# Editing an antibody Fv against YoeB

The target was the putative mRNA interferase YoeB from Bacteroidota.

Target sequence: MEVVYKEKALKDLLYWKKSGDLNAQHKISKLVYDIQLHPKTGLGKPEELKYELSGLWSRKIDKKNRLIYEIHKDCIHILSMLGHYSDK

Starting antibody Fv: VH: QVQLQQSGAELAKPGASVNLSCKASGYTFTNYFMHWVKQRPGQGLEWIGYILPALGYTSYNQQFKDKATLTADKSSSTAYMQLSRLTYEDSSVYYCARIPVLTPTFIGPMDVWGTGTTVTVSS VL: DVLMTQIPLSLPVSLGDQASISCRSSQNIDVDDDFTALEWYLQKPGQSPKLLIYKASNRFSGVPDRFSGSGSGTDFTLKISRVEAEDLGVYYCFQNKDDPFTFGSGTKLEIK

Co-folded model of the target and the binder:
Amino acid sequence: MEVVYKEKALKDLLYWKKSGDLNAQHKISKLVYDIQLHPKTGLGKPEELKYELSGLWSRKIDKKNRLIYEIHKDCIHILSMLGHYSDK
Amino acid sequence: QVQLQQSGAELAKPGASVNLSCKASGYTFTNYFMHWVKQRPGQGLEWIGYILPALGYTSYNQQFKDKATLTADKSSSTAYMQLSRLTYEDSSVYYCARIPVLTPTFIGPMDVWGTGTTVTVSS
Amino acid sequence: DVLMTQIPLSLPVSLGDQASISCRSSQNIDVDDDFTALEWYLQKPGQSPKLLIYKASNRFSGVPDRFSGSGSGTDFTLKISRVEAEDLGVYYCFQNKDDPFTFGSGTKLEIK
Repeated sequence: MEVVYKEKALKDLLYWKKSGDLNAQHKISKLVYDIQLHPKTGLGKPEELKYELSGLWSRKIDKKNRLIYEIHKDCIHILSMLGHYSDK
Repeated sequence: QVQLQQSGAELAKPGASVNLSCKASGYTFTNYFMHWVKQRPGQGLEWIGYILPALGYTSYNQQFKDKATLTADKSSSTAYMQLSRLTYEDSSVYYCARIPVLTPTFIGPMDVWGTGTTVTVSS
Repeated sequence: DVLMTQIPLSLPVSLGDQASISCRSSQNIDVDDDFTALEWYLQKPGQSPKLLIYKASNRFSGVPDRFSGSGSGTDFTLKISRVEAEDLGVYYCFQNKDDPFTFGSGTKLEIK
């Protein structure tokens, strides 16, 4: 499946590339690959989100950060990879 | 069909500037880095730099930092490179090439290249 | 800067020969334990470069299986099991781990 990064996700990706957090960078890379193979199952405790985030999916990067994505017929849209949706 | 259409040949005098364009079609322009590569006649390839059009983010080979300026227009799916203060050393073919945004740990390969633009600096 | 050294600079062959091209980097270009930031490109006469191999050993889509890449760390090899006329041109290795990204000097594959 093709992966499309939305603008926030591209900003987050550049943040991680410049960071010294190699564990998070490696985890994100594995999660993106895993999502392409099986978008609803696998690494990072895949979870379909609810309420105002309904239709979106989450994978765990670490305690503070989640990868948020949307599943389409022929592609995956990655929306963000920095922060946690419940930290409001 | 994915294509990178580069602007036509440029003939310029020493000290002038030229603006090269690379128009993308057949893919999501903002989801790929655009790289620029120099090739002097009969010689090898040199990496100049890249732009991420979605953000306007640029990175340059230090050797070209004061020579090249990279920009992009998202609405026309076109990347640009301005070469300033031209010298005979700038006479070359210049290529644009795209790289997919894949993951933080993997910068993808230059999977599609433009046809090249020849710049000739001559008095 | 990472210096990429290619050997040989010129490789004359007969069609059907096996060919081997070496590339050496001045620094380790492995990215974590999973892959190496090394690519191979072919530039045929009068054409733009085209991708052959990425991650040191992965063939790009549409590249014939007679091409194989190998190596890690600082030593890399591109092999062509049976050279065909369409394989002639200049081969470049390329590293994209460290800024500035750098090409090798090229290896010209030509008929003897």

All structures and binding effects described here came from computation, and none was measured.

## Design 1: H:I107N and L:D34Y

This design paired H:I107N in CDR-H3 with L:D34Y in CDR-L1 (H: and L: mark the heavy and light chains, target residues have no prefix, and each chain is numbered sequentially). H:I107 had rested against K17, while L:D34 only grazed H26. The predicted verdict on the pair was improved binding, and this became the working design.

H:N107 hydrogen-bonded to K17, and L:Y34 lay against H26 and K30, while H:T103 lost contact with V32. An amide plausibly suited the charged end of a lysine better than a hydrocarbon did, but this comparison could not assign credit to either edit.

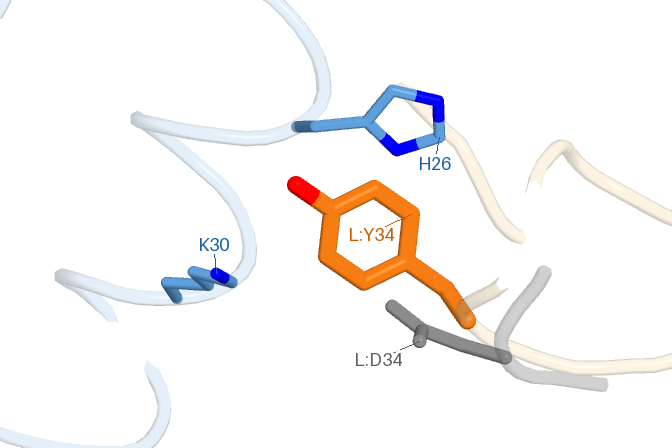
L:D34Y beside H26 and K30, with the old side chain gray, the new one orange and the target residues blue. Here and below, any dashes link polar atoms that lie close in one sampled model; the description keeps to bonds found in a majority of the models.

## Design 2: L:Y34S

L:Y34S replaced the ring that met H26 and K30 with a small serine. In predicted binding, the variant against the working design was a tie, so tyrosine stayed.

L:S34 made no lasting contact, and H:T103 regained V32. The ring therefore seemed dispensable, suggesting that the earlier gain came from H:N107, from removing the aspartate, or from both.

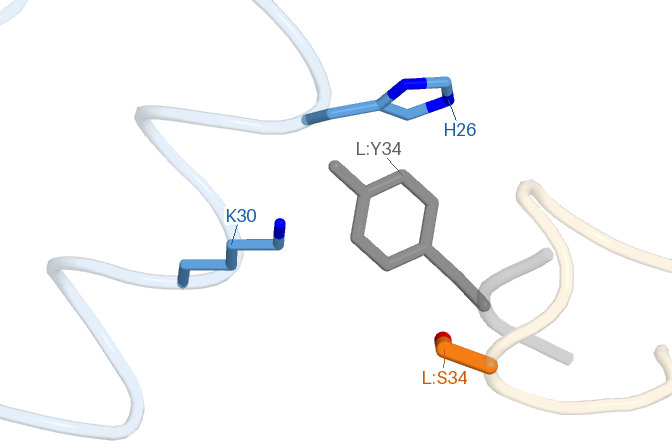
L:Y34S with target residues H26 and K30.

## Design 3: H:L102W

H:L102W enlarged a CDR-H3 residue whose backbone hydrogen-bonded to Y5, on a target strand. Per the model, binding moved downward, and the edit was dropped.

H:W102 kept that bond, so the contacts did not explain the loss. A backbone bond has little to gain from a larger side chain, and the bulky indole may have been awkward for the loop to accommodate.

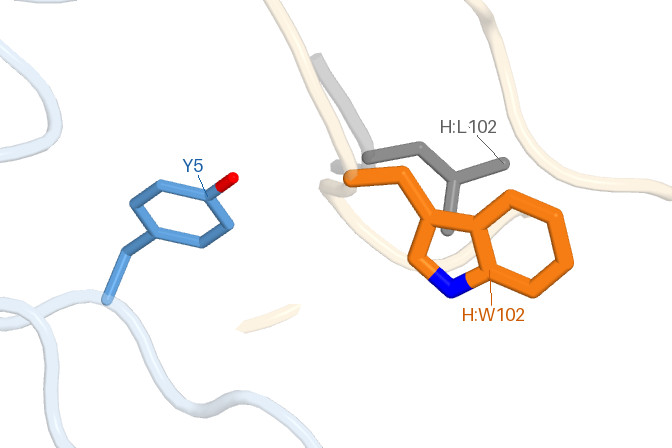
H:L102W with target residue Y5.

## Design 4: H:T103A

H:T103A trimmed a CDR-H3 threonine that touched and hydrogen-bonded to S29, on a target helix. The computed verdict was improved binding, and the edit joined the working design.

H:A103 only brushed S29, but its neighbors rearranged. H:L102 gave up its bond to Y5 and settled against I28 and S29, H:N31 switched its hydrogen bond from the backbone of Y5 to that of V3, and H:P104 left W16. Removing a branched side chain may have let the loop seat better, outweighing the lost hydrogen bonds.

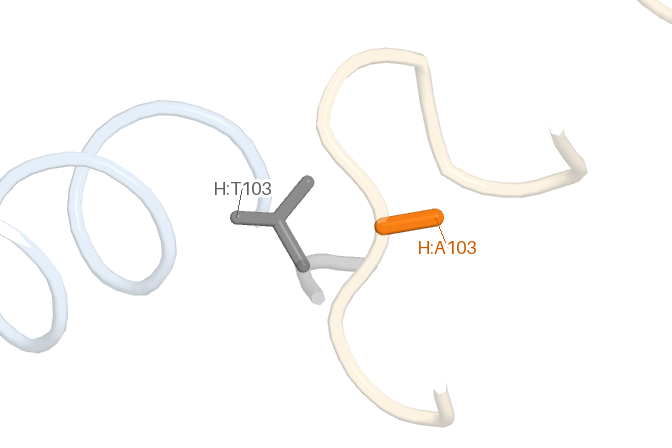
H:T103A, with the previous binder superimposed on the new pose.

## Design 5: H:L55Q

H:L55Q put a polar amide in CDR-H2, where leucine had nestled among E7, L10, K11 and L14. In predicted binding, the working design held a large advantage and was retained.

H:Q55 reached only L14, and H:F33 lost its own contact with that residue. The helix's leucines and the carbon stems of its charged residues formed a greasy patch, which glutamine probably covered poorly.

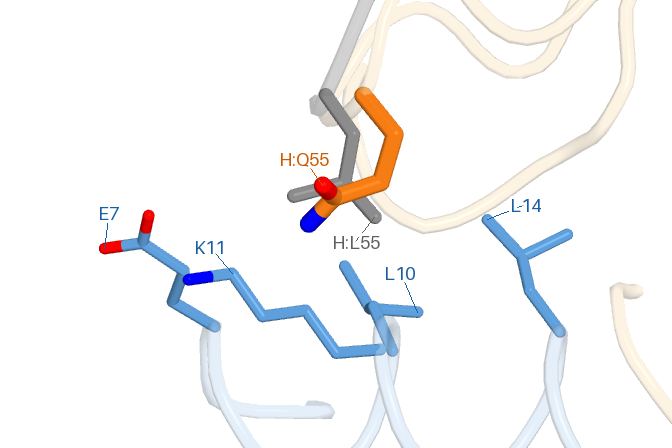
H:L55Q with target residues E7, L10, K11 and L14.

## Design 6: H:T28Y

H:T28Y changed a CDR-H1 residue that hydrogen-bonded to E2. Modelled binding moved neither up nor down to any clear degree, so threonine stayed.

H:Y28 leaned on E2 and V4, and the hydrogen bond from H:N31 returned from the V3 backbone to that of Y5. Exchanging a polar bond for ring contact appeared to be an even trade.

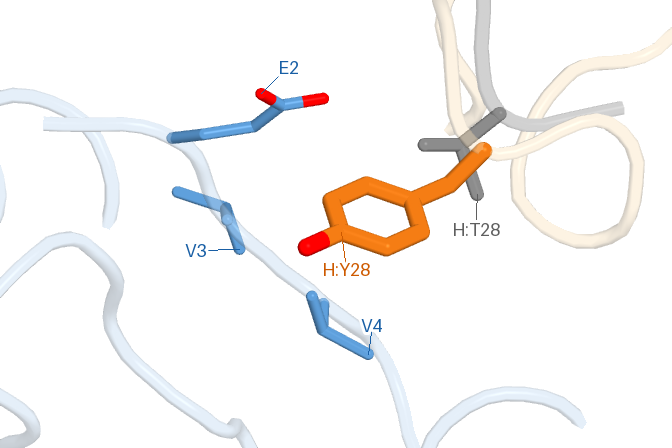
H:T28Y with target residues E2, V3 and V4.

## Design 7: H:V101Y

H:V101Y introduced a large ring where a CDR-H3 valine sat against Y5, L10 and L13. The predicted verdict was sharply reduced binding, and the edit was discarded.

H:Y101 found no stable contact, and the binding pose shifted. Among other changes, H:L102 moved from I28 and S29 to Y5. Tyrosine was probably too big for the space that valine filled and displaced the loop.

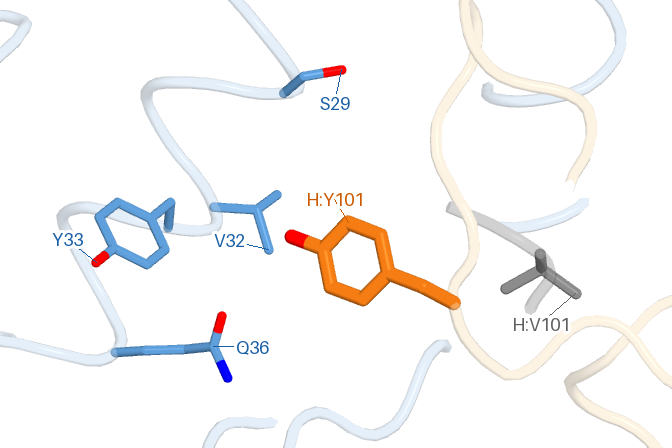
H:V101Y with target residues S29, V32, Y33 and Q36, the previous binder superimposed on the new pose.

## Design 8: L:V31T

L:V31T swapped a methyl for a hydroxyl on a CDR-L1 residue touching L22. Between variant and working design, the predicted advantage went to the working design, which kept its valine.

L:T31 still touched L22, while H:F106 lost contact with H26 and leaned onto K17. Because valine and threonine have nearly the same shape, the likely cost was placing a polar group against a leucine.

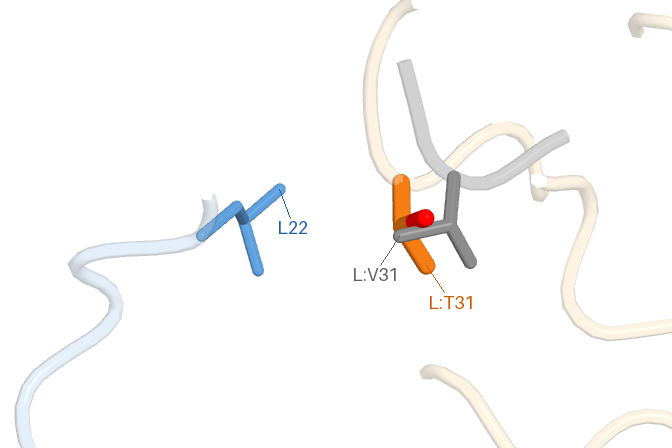
L:V31T with target residue L22.

## Design 9: H:F106Y

H:F106Y added a hydroxyl to a CDR-H3 residue that lay across L22, Q25 and H26 and hydrogen-bonded through its backbone to K17. Per the model, binding declined, so phenylalanine remained.

H:Y106 was left with just a glancing contact to K17. H:L102 also lost S29, and L:Y34 lost L22. The hydroxyl may have lacked room or a bonding partner, pushing the ring off the helix.

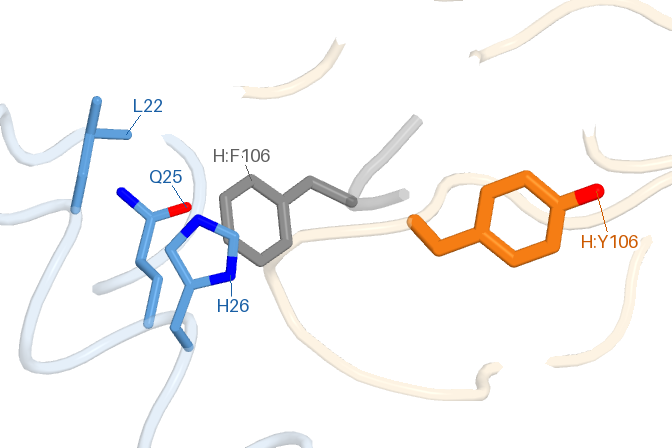
H:F106Y with target residues L22, Q25 and H26.

## Design 10: H:T105P

H:T105P placed a proline directly after H:P104, replacing a threonine that had no persistent target contact in the working design. The computed verdict was improved binding, and the edit was carried forward.

H:P105 rested on L22 and Q25, while H:A103 gained contact with S29 and a backbone hydrogen bond to Y5. Elsewhere, H:L52 moved from L14 to L10, H:F33 left K17, and H:N31 lost its bond to V3. Proline restricts the backbone, so it may have held CDR-H3 in a fitting shape while adding nonpolar surface.

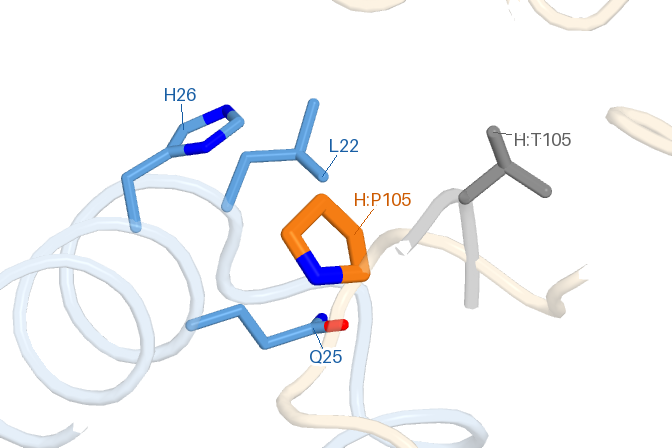
H:T105P with target residues L22, Q25 and H26, the previous binder superimposed on the new pose.

## Design 11: H:P105R

H:P105R exchanged the proline on L22 and Q25 for a long, flexible, charged residue. Predicted binding favored the working design by a wide margin, and proline stayed.

H:R105 kept those contacts and even added a backbone hydrogen bond to Q25. However, H:A103 lost its bond to Y5 and its contact with V32, and H:L52 slid back to L14. This suggested that much of the proline's value lay in shaping the surrounding loop.

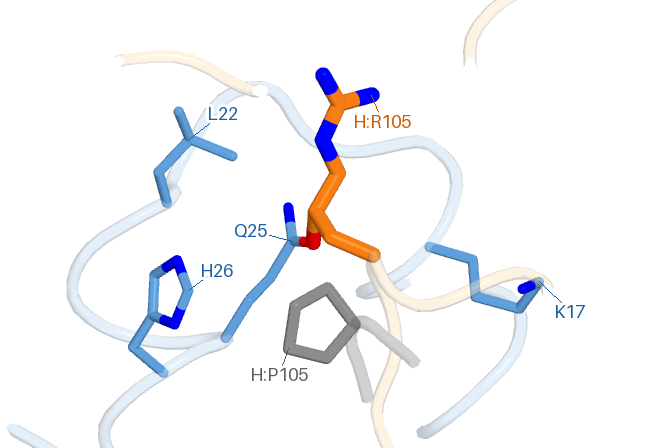
H:P105R with target residues K17, L22, Q25 and H26.

## Design 12: L:Y34N

L:Y34N substituted a small amide for the tyrosine, which at this stage touched H26. Modelled binding held about level, leaving the working design as it was.

L:N34 did not engage the target consistently. L:D32 picked up H26 and H:F106 picked up S29, while L:V31 lost L22. As with serine, the interface seemed able to manage without the ring.

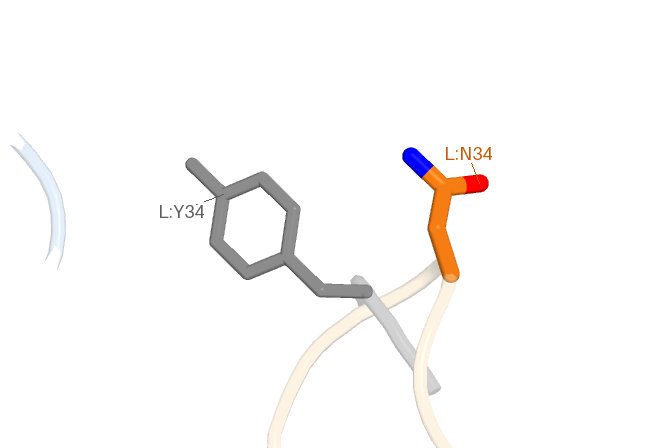
L:Y34N, with the previous binder superimposed on the new pose.

## Design 13: H:L52R

H:L52R brought a positive charge to a CDR-H2 position in contact with L10. The predicted verdict was greatly reduced binding, and leucine was kept.

The variant could not be placed reliably on the target, so no contacts could be interpreted. On general chemical grounds, a long, charged side chain would be costly to bury against a leucine.

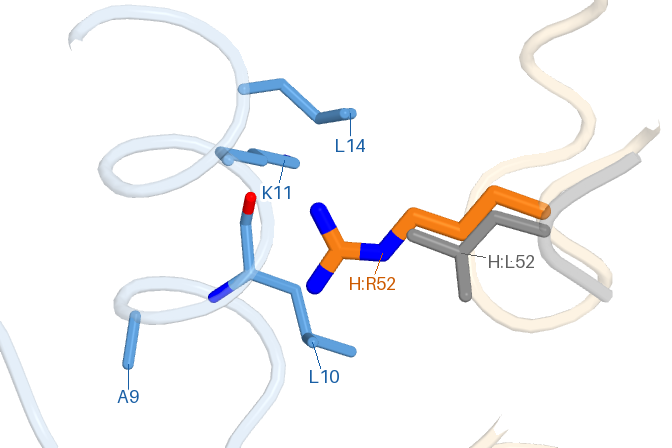
H:L52R with target residues A9, L10, K11 and L14, the variant superimposed on the earlier design's pose.

## Design 14: H:L52Y

H:L52Y replaced the same leucine on L10 with an uncharged aromatic residue. The working design had a large advantage in predicted binding, and the edit was set aside.

H:Y52 still touched L10, so the contacts offered no explanation. Taken with the arginine result, this suggested a site suited to a compact, nonpolar side chain.

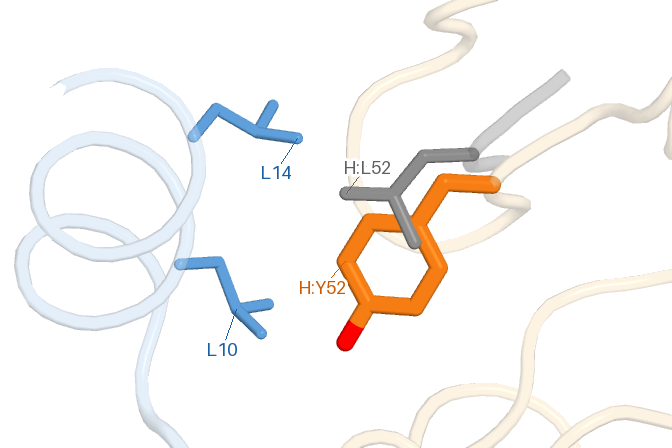
H:L52Y with target residues L10 and L14.

## Design 15: H:N107A

H:N107A removed the amide that hydrogen-bonded to K17. Per the model, binding fell, so asparagine remained.

H:A107 scarcely reached K17, and nothing else changed among the contacts. This single edit supported the inference that the hydrogen bond, which isoleucine had also lacked, was useful.

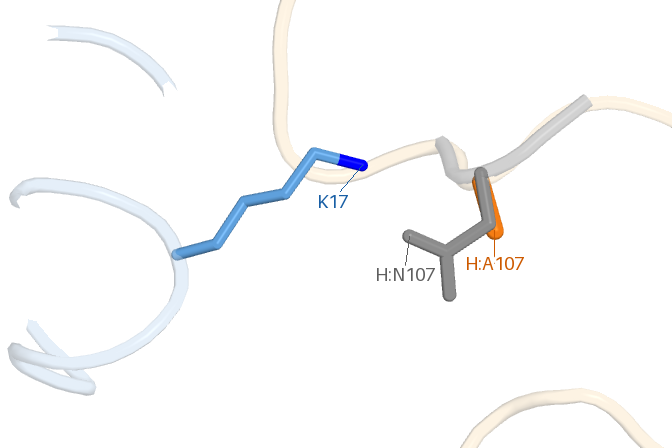
H:N107A with target residue K17.

## Design 16: H:V101G

H:V101G deleted the side chain that sat against Y5 and L10. The computed verdict was much weaker binding, and valine stayed.

H:G101 had no sustained contact. H:A103 lost Y5 and V32, and H:P104 lost K17, although H:T28 gained a bond to E2 and H:N31 engaged Y5. Glycine probably left a gap and loosened the loop. With tyrosine also disfavored, the position appeared to need a close match in size.

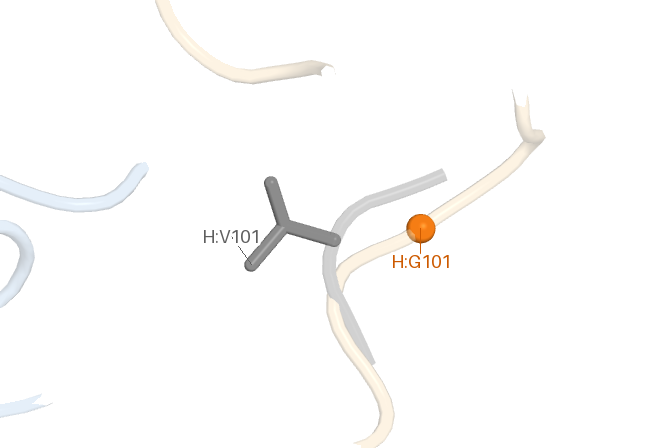
H:V101G, with the previous binder superimposed on the new pose.

## The final design

The best overall was design 10, carrying H:T103A, H:T105P, H:I107N and L:D34Y. It was predicted to bind far better than the starting antibody, and its interface was modelled with confidence.

Final sequence: VH: QVQLQQSGAELAKPGASVNLSCKASGYTFTNYFMHWVKQRPGQGLEWIGYILPALGYTSYNQQFKDKATLTADKSSSTAYMQLSRLTYEDSSVYYCARIPVLAPPFNGPMDVWGTGTTVTVSS VL: DVLMTQIPLSLPVSLGDQASISCRSSQNIDVDDYFTALEWYLQKPGQSPKLLIYKASNRFSGVPDRFSGSGSGTDFTLKISRVEAEDLGVYYCFQNKDDPFTFGSGTKLEIK

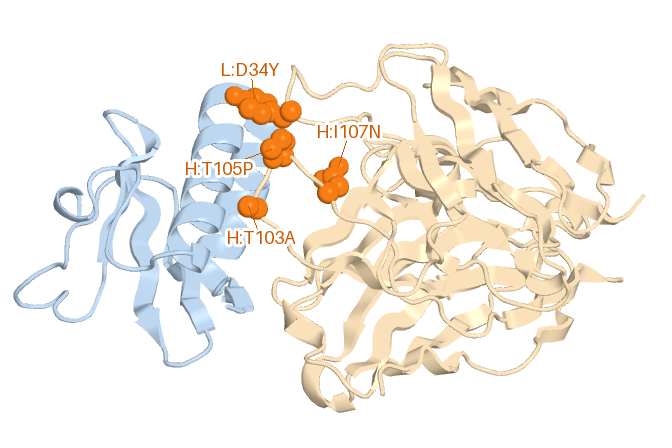
The whole final complex, with the target pale blue, the binder pale orange and side chains that differ from the start as orange spheres.

## What this target wants from a binder

The predictions favored a compact, conformationally restrained CDR-H3 spanning the Y5 strand and the neighboring helices. That meant valine at H:101 against Y5 and L10, a small alanine at H:103 beside S29 and V32, and proline at H:105 on L22 and Q25. H:P104, never edited, lay among L13, K17, Q25 and I28. Phenylalanine was preferred to tyrosine at H:106, and H:107 benefited from an amide able to hydrogen-bond to K17.

Around that loop, the predictions favored aliphatic side chains on the target's leucines: H:L52 and H:L55 on L10, and L:V31 on L22. H:Y57 covered L14 but went untested, while H:28 and L:34 tolerated the neutral substitutions tried.

The changes to avoid, by these predictions, were added bulk at H:52, H:101 or H:102, added polarity at H:55, H:106 or L:31, and flexible replacements such as glycine at H:101 or arginine at H:105.